Antibody Fv design against TolA

The binder covered a surface of TolA, a cell envelope integrity protein of Enterobacteriaceae, made up of two helical stretches, a strand and adjoining loops. All structures and binding effects described here were predicted by computation, and none was measured.

TolA sequence: MKYMALIITALALAGCAHKAPSSPKVSQSTDVAAYAAEFRNAVQAKIYDADMYAGNNCVLQISMQRDGKINDVTAQGGDPALCQAAIKAVQVAEIPAPPTDEIYNKVKNARLDFAL

Starting Fv: VH: EVKLHQSGAELVNPGASVKISCKAPGYFFLDAEMEWVKQRPGHGLEWIGEIFEDLLFSNYNEKFKDKATFTADTSSNTAYMQLSSLTSDDSAVYYCAKDVTEYWGQGTTVTVSS VL: DIELTQSPSSMYASLGERVTITCKASQDIGDRLNWFQQKPGKSPKTLIYHASDLADGVPSRFSGSGSGQDYSLIISSLEFEDMGIYYCLQDAFTPSTFGGGTKLELK

Modelled complex:
Amino acid sequence: MKYMALIITALALAGCAHKAPSSPKVSQSTDVAAYAAEFRNAVQAKIYDADMYAGNNCVLQISMQRDGKINDVTAQGGDPALCQAAIKAVQVAEIPAPPTDEIYNKVKNARLDFAL
Amino acid sequence: EVKLHQSGAELVNPGASVKISCKAPGYFFLDAEMEWVKQRPGHGLEWIGEIFEDLLFSNYNEKFKDKATFTADTSSNTAYMQLSSLTSDDSAVYYCAKDVTEYWGQGTTVTVSS
Amino acid sequence: DIELTQSPSSMYASLGERVTITCKASQDIGDRLNWFQQKPGKSPKTLIYHASDLADGVPSRFSGSGSGQDYSLIISSLEFEDMGIYYCLQDAFTPSTFGGGTKLELK
């Protein structure tokens, strides 16, 4: 599908995070958003039976190393069952390394709200 | 001119919570993250954090991680910041901004009564 | 956290004068430095982004320079409408941080 091809193309252009488009928001926001989507998708792929949690959310506090390894993950609130599933998912997910130091510095101590 | 529209001024009691809204034009809401900034007289400007609205991915300044909570409603093109356990130190003007280098809301004054 | 030290904290200047405001970062921020103007009762307004790029609608008398840790905002010929407080901001490192501000007043 178009989105899958565009996502792969955008990830293949990770080295283009330093392009300077005419707007500051495009040069930085797009690259961080692309990584954040990849991170969320990797974790969500490890949340089995996601339909059981429809209408629920879980907020995770995540700390990561530069290579994508997770130092710590804790639930900050939400549905307890979803949070347990999400914490396990973060622990087993194949999370890619942030493509640049700039992206890593933006995401290394982040909150992620899983709203299914 | 692009305008971010924030909710009105709040006068609140210590210990309460307040939820500030920030509405962006629909063509613009998802183009950038929403950022939040605090301004107190004598303390300058402080970055509170940011939310990527369509991803619900947030990044908080450590100083505010237990004070502020960001949410967003993409159906109404509105971002929210909730401040909890209010004290007099939380009395300030709060701004939303789309990429702090481009667009700012008009500010929301929060006054915590003594 | 990255500290930004603005100088001076306040100043008086005459119409037509060249004004320079400086911002020193505690470490190299890779030209991720932005300048804002704030007038009383108003939101900040972006003047310069990425150290030297002029924002849309900002008069050409404003310019930015610098690299690494040392940055400057320059107003080539001060006009009455330029009164206000000027802030620098770095967005290279989380948390983003602001300088302490420079209040610019006419003599």

Numbering is sequential along each chain. Binder residues are marked HC (heavy chain) or LC (light chain). At the start, HC CDR-H2 lay against a TolA helix and paired its backbone with the strand at TolA Arg111 and Asp113, while LC CDR-L3 met TolA Asn105 and Lys106.

1. Asparagine in place of HC Glu33, with aspartate in place of LC Phe93, was predicted to boost binding. LC Asp93 traded packing against TolA Asn105 for a salt bridge to TolA Lys108. HC Asn33 gave up a hydrogen bond to TolA Ser29, and HC Glu50 gained a salt bridge to TolA Lys106. Better charge pairing may explain the gain, though neither mutation was tested alone. Both entered the running best.

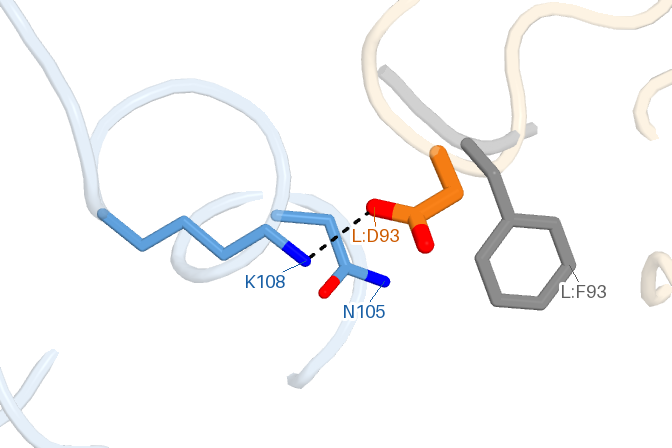
Aspartate in place of LC Phe93, near TolA Asn105 and Lys108, with the old side chain gray, the new one orange and target residues blue. Throughout, dashed lines are the polar contacts of just the one model drawn; a bond that most other predictions lack is treated as absent in the text.

2. With valine in place of HC Phe57, the modelled interaction got weaker. The phenylalanine had rested against TolA Ala36, Val107 and Ala110, whereas the mutant could not be placed reliably. A short, branched side chain may have been unable to fill this hydrophobic patch. The running best stood.

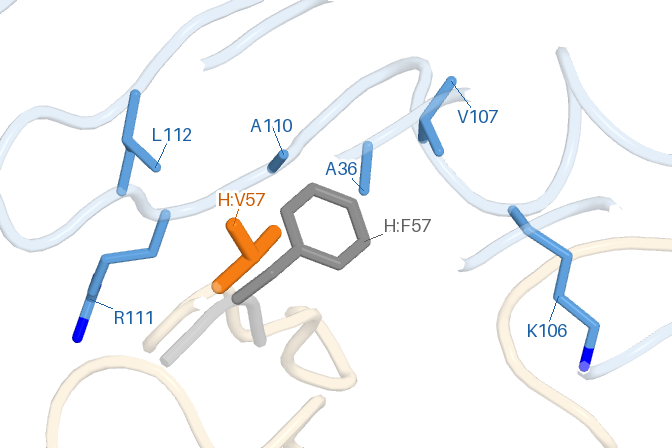
Valine in place of HC Phe57, with TolA Ala36, Val107, Ala110 and Leu112.

3. Histidine in place of HC Phe52 was predicted to diminish binding and was dropped. The original ring had packed against TolA Val32, and no dependable binding arrangement emerged without it. A smaller, more polar ring probably suited that nonpolar contact less well.

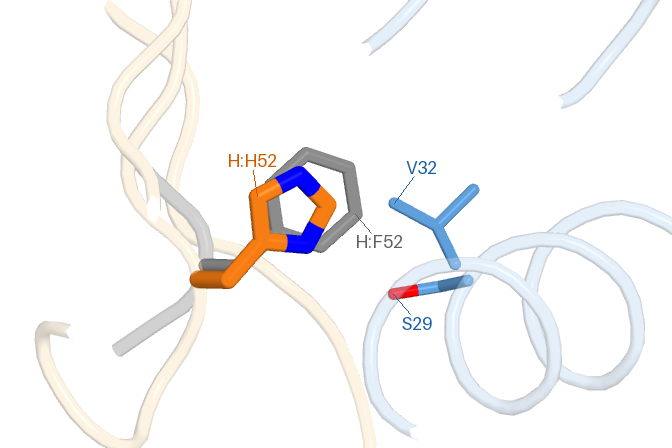
Histidine in place of HC Phe52, beside TolA Ser29 and Val32.

4. Tyrosine in place of HC Phe57, with arginine in place of HC Ser58, made the modelled interaction much weaker. The original residues had covered the hydrophobic patch and made a backbone hydrogen bond to TolA Arg111, respectively. A buried hydroxyl or a bulky arginine could have disturbed this region, but the mutant's placement was too uncertain to tell. Neither was kept.

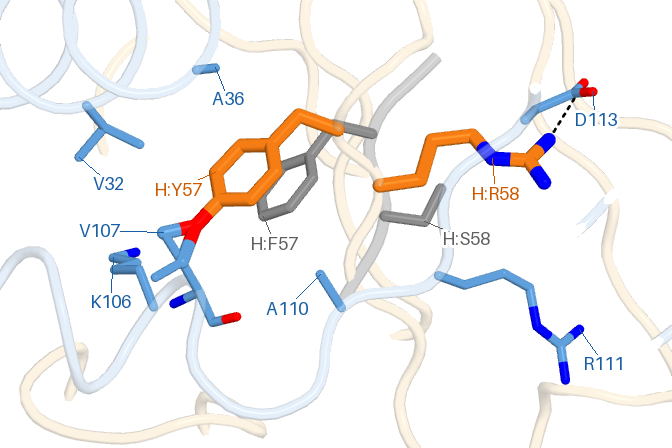
Tyrosine in place of HC Phe57 and arginine in place of HC Ser58, with TolA Ala36, Val107, Ala110 and Arg111.

5. Arginine in place of LC Gly30, with lysine in place of LC Thr94, was predicted to diminish binding sharply. The glycine had made no lasting contact, while the threonine had hydrogen-bonded to the backbone of TolA Asn105. Losing that bond may have mattered, but the mutant gave no reliable complex and the two effects could not be separated. The running best was unchanged.

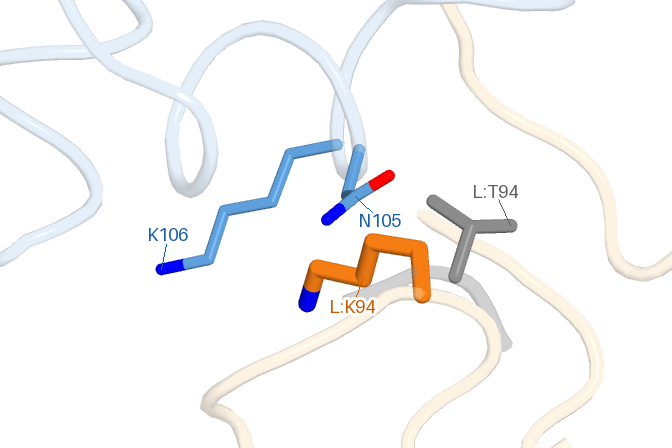
Lysine in place of LC Thr94, near TolA Asn105 and Lys106.

6. Tyrosine in place of HC Val100, with methionine in place of LC His50, left predicted binding about the same. The valine had only grazed TolA Lys25, and the tyrosine packed against TolA Ser29. The methionine lost the histidine's contact with TolA Pro24, so gain and loss may have cancelled. Neither was carried forward.

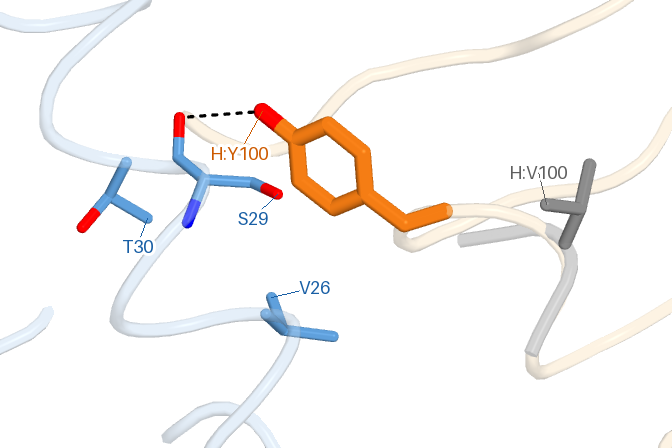
Tyrosine in place of HC Val100, near TolA Val26, Ser29 and Thr30, with the old binder laid onto the new pose.

7. With valine in place of HC Leu55, the modelled interaction got stronger. The binder shifted, and the valine kept contact with TolA Ala36 and Ala37, left TolA Ala33, and hydrogen-bonded through its backbone to TolA Arg40. The backbone of HC Lys65 also gained a bond to TolA Arg111. The shorter side chain perhaps let the loop settle better against the helix. This mutant became the running best.

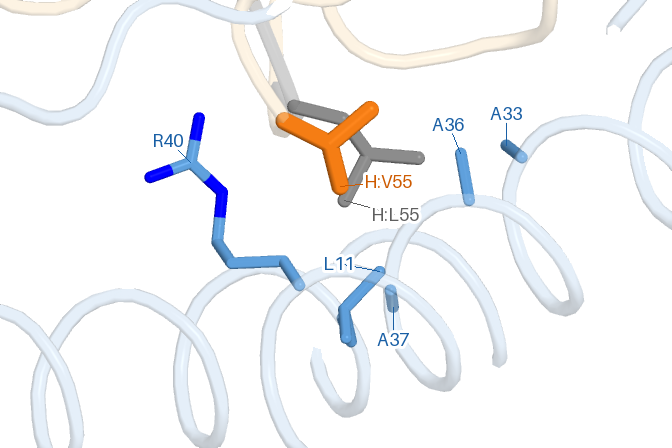
Valine in place of HC Leu55, near TolA Ala33, Ala36, Ala37 and Arg40, with the old binder laid onto the new pose.

8. Leucine in place of HC Phe29 made no appreciable difference to predicted binding. Neither residue touched TolA consistently, which fitted the neutral result, and the phenylalanine stayed.

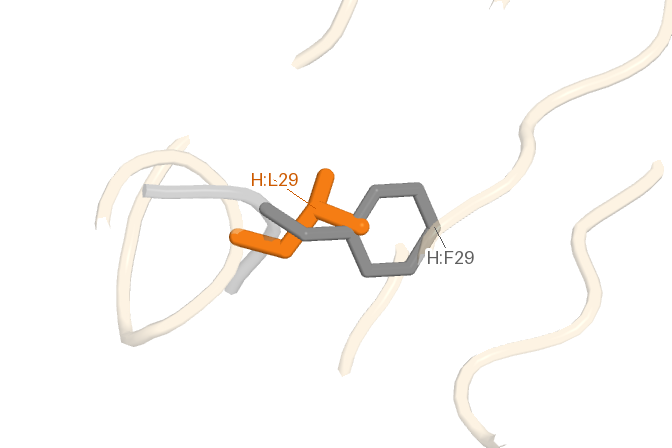
Leucine in place of HC Phe29, with no TolA residue close enough to draw.

9. Tyrosine in place of LC Ala92 was predicted to boost binding and joined the running best. Where alanine had scarcely reached TolA Asn105, the tyrosine's backbone formed a hydrogen bond to it. HC Asn33 also bonded to TolA Ser29, and HC Asp99 and HC Thr101 packed against TolA Lys25. The benefit may therefore have come from better seating across the interface.

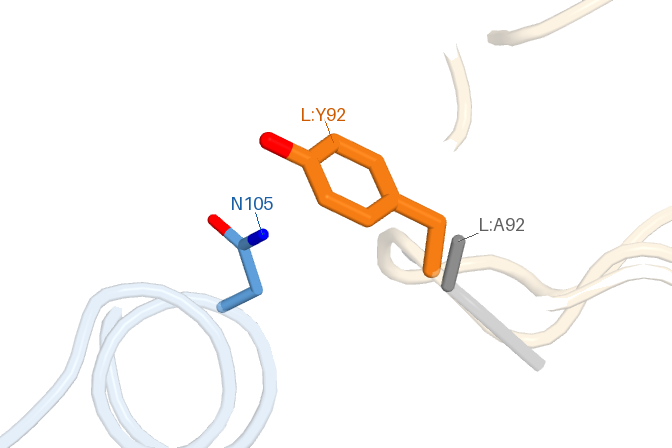
Tyrosine in place of LC Ala92, beside TolA Asn105.

10. Arginine in place of HC Phe52 weakened the modelled interaction and was discarded. It still packed against TolA Val32, but the salt bridge from HC Glu50 to TolA Lys106 disappeared. Positive charge near that lysine may have cost more than was recovered by a new salt bridge from LC Arg32 to TolA Glu102 and a backbone hydrogen bond from LC Asp91 to TolA Lys106.

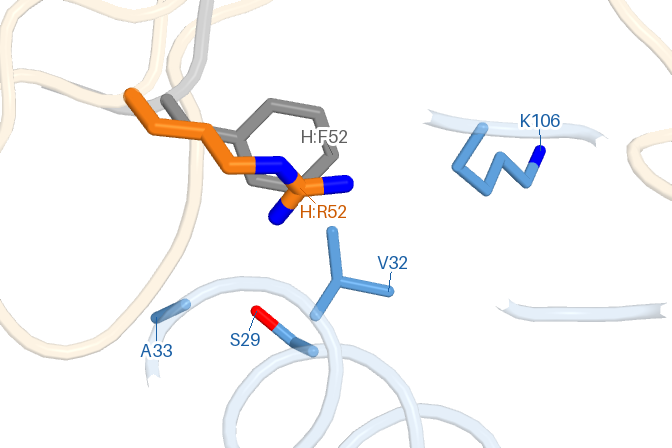
Arginine in place of HC Phe52, with TolA Ser29, Val32, Ala33 and Lys106.

11. With glycine in place of HC Asp99 and tryptophan in place of LC Tyr92, predicted binding held roughly level. The tryptophan kept the backbone bond to TolA Asn105 and added packing against TolA Asp101 and Glu102. HC Gly99 and HC Thr101 lost packing against TolA Lys25, although the backbone of HC Val100 bonded to it. These changes seemingly balanced, and neither mutation was retained.

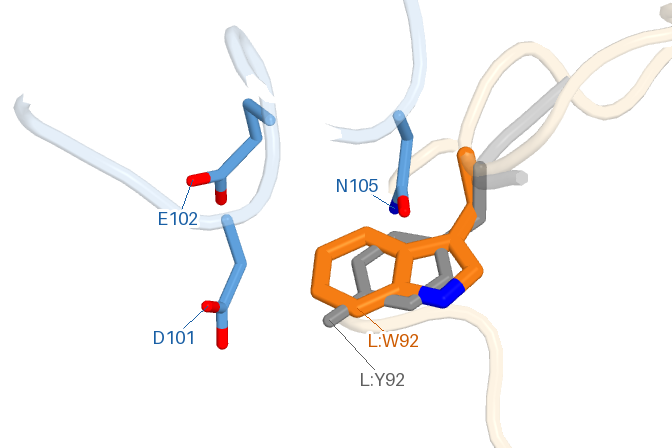
Tryptophan in place of LC Tyr92, near TolA Asp101, Glu102 and Asn105.

12. Leucine in place of HC Phe57, with arginine in place of LC Gly30, strengthened the modelled interaction, and both were kept. The arginine formed salt bridges with TolA Asp101 and Glu102, which glycine had not reached. The leucine held TolA Ala110 but lost TolA Ala36, Val107 and Leu112. HC Val55 gained contact with TolA Ala33, while the hydrogen bonds from HC Asn33 and HC Lys65 lapsed. The salt bridges plausibly outweighed the losses, though neither mutation was isolated. The result also cast suspicion on LC Lys94 in mutant 5.

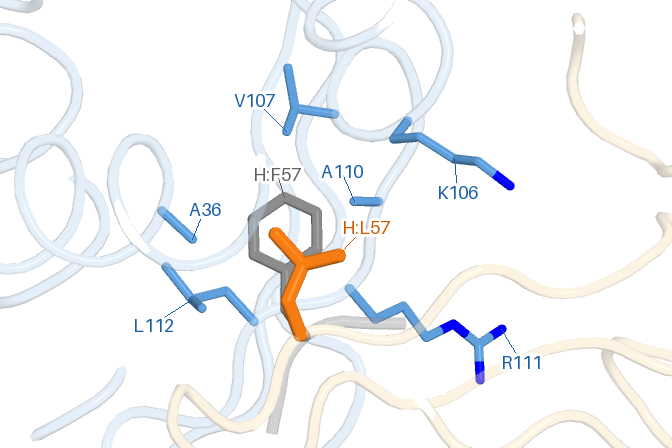
Leucine in place of HC Phe57, with TolA Ala36, Val107, Ala110 and Leu112.

13. Aspartate in place of HC Asn59, with methionine in place of HC Glu102, was predicted to diminish binding. The asparagine's hydrogen bond to the backbone of TolA Lys106 gave way to glancing contact with TolA Lys106 and Asn109. The methionine merely brushed TolA Lys25, where glutamate had had no stable contact. Aspartate's inability to donate that hydrogen bond was a possible cause. Both mutations were dropped.

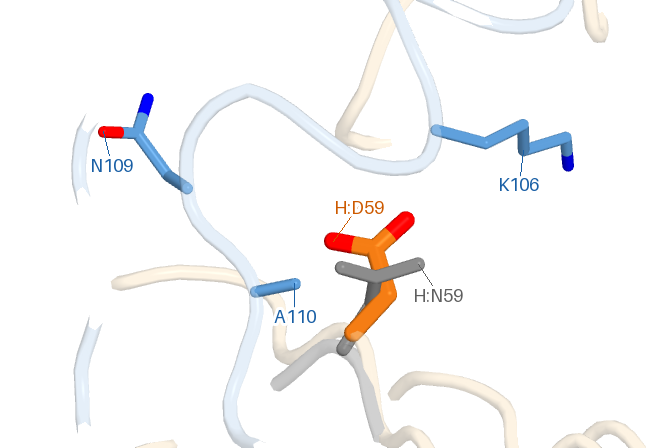
Aspartate in place of HC Asn59, near TolA Lys106, Asn109 and Ala110.

14. With arginine in place of HC Phe28 and phenylalanine in place of HC Asp99, the modelled interaction got stronger, giving a new running best. Neither new residue held a contact, although the aspartate had engaged TolA Lys25 and the backbone of TolA Val26. The binder shifted: HC Ala32 packed against TolA Ser29 and took over a backbone bond to it from HC Asn33, and LC Arg32 met TolA Gln28. These contacts did not clearly explain the gain.

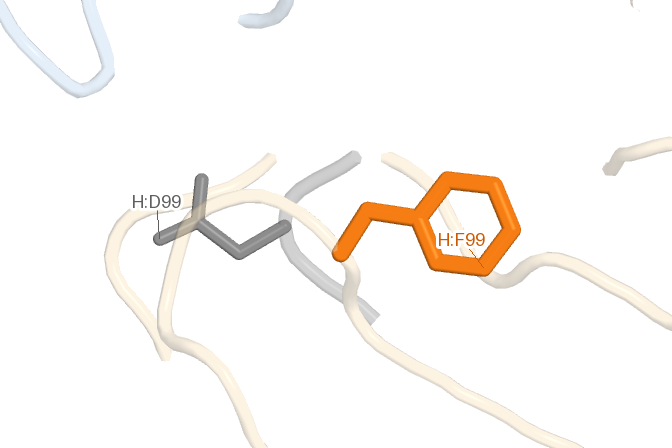
Phenylalanine in place of HC Asp99, with the old binder laid onto the new pose and no TolA residue close enough to draw.

15. Tyrosine in place of HC Phe52 left the modelled interaction essentially unchanged and was not adopted. Both rings packed against TolA Ser29 and Val32, suggesting room for the hydroxyl. The backbone bond to TolA Ser29 returned from HC Ala32 to HC Asn33, the backbone of LC Asp91 bonded to TolA Lys106, and HC Ala32 and HC Glu50 lost packing.

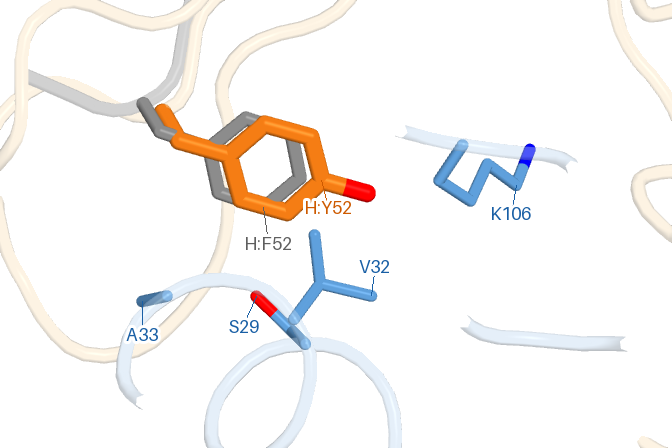
Tyrosine in place of HC Phe52, with TolA Ser29, Val32, Ala33 and Lys106.

Mutant 14 was the best overall, with a confidently modelled interface and predicted binding far stronger than at the start. It carried HC Arg28, Asn33, Val55, Leu57 and Phe99, together with LC Arg30, Tyr92 and Asp93.

Final Fv: VH: EVKLHQSGAELVNPGASVKISCKAPGYRFLDANMEWVKQRPGHGLEWIGEIFEDVLLSNYNEKFKDKATFTADTSSNTAYMQLSSLTSDDSAVYYCAKFVTEYWGQGTTVTVSS VL: DIELTQSPSSMYASLGERVTITCKASQDIRDRLNWFQQKPGKSPKTLIYHASDLADGVPSRFSGSGSGQDYSLIISSLEFEDMGIYYCLQDYDTPSTFGGGTKLELK

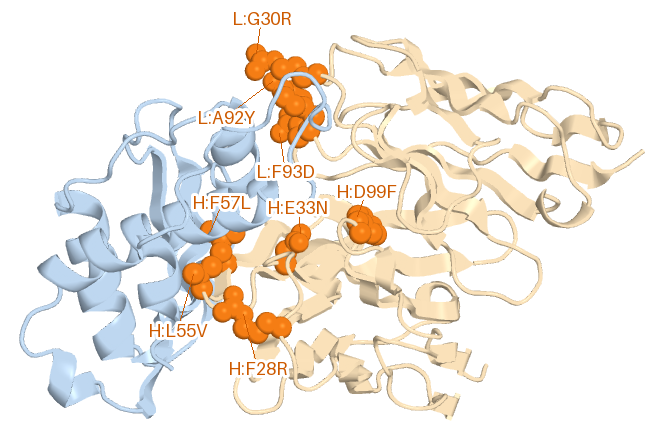
The final complex, with TolA pale blue, the binder pale orange and side chains that differ from the start as orange spheres.

The predictions favored an interface built on HC CDR-H2, with the backbones of HC Leu56 and HC Ser58 paired to the TolA strand. Around them, they preferred phenylalanine or tyrosine at HC 52, valine at HC 55, leucine or phenylalanine at HC 57, and a hydrogen-bonding asparagine at HC 59. The better models also matched local charge: HC Glu50 faced TolA Lys106, LC Asp93 faced TolA Lys108, and LC Arg30 faced TolA Asp101 and Glu102. A large aromatic at LC 92 and threonine at LC 94 held TolA Asn105. The predictions disfavored histidine or arginine at HC 52 and valine at HC 57. HC Tyr57, HC Arg58, HC Asp59, HC Met102 and LC Lys94 also warranted caution, although each was tested only as part of a pair.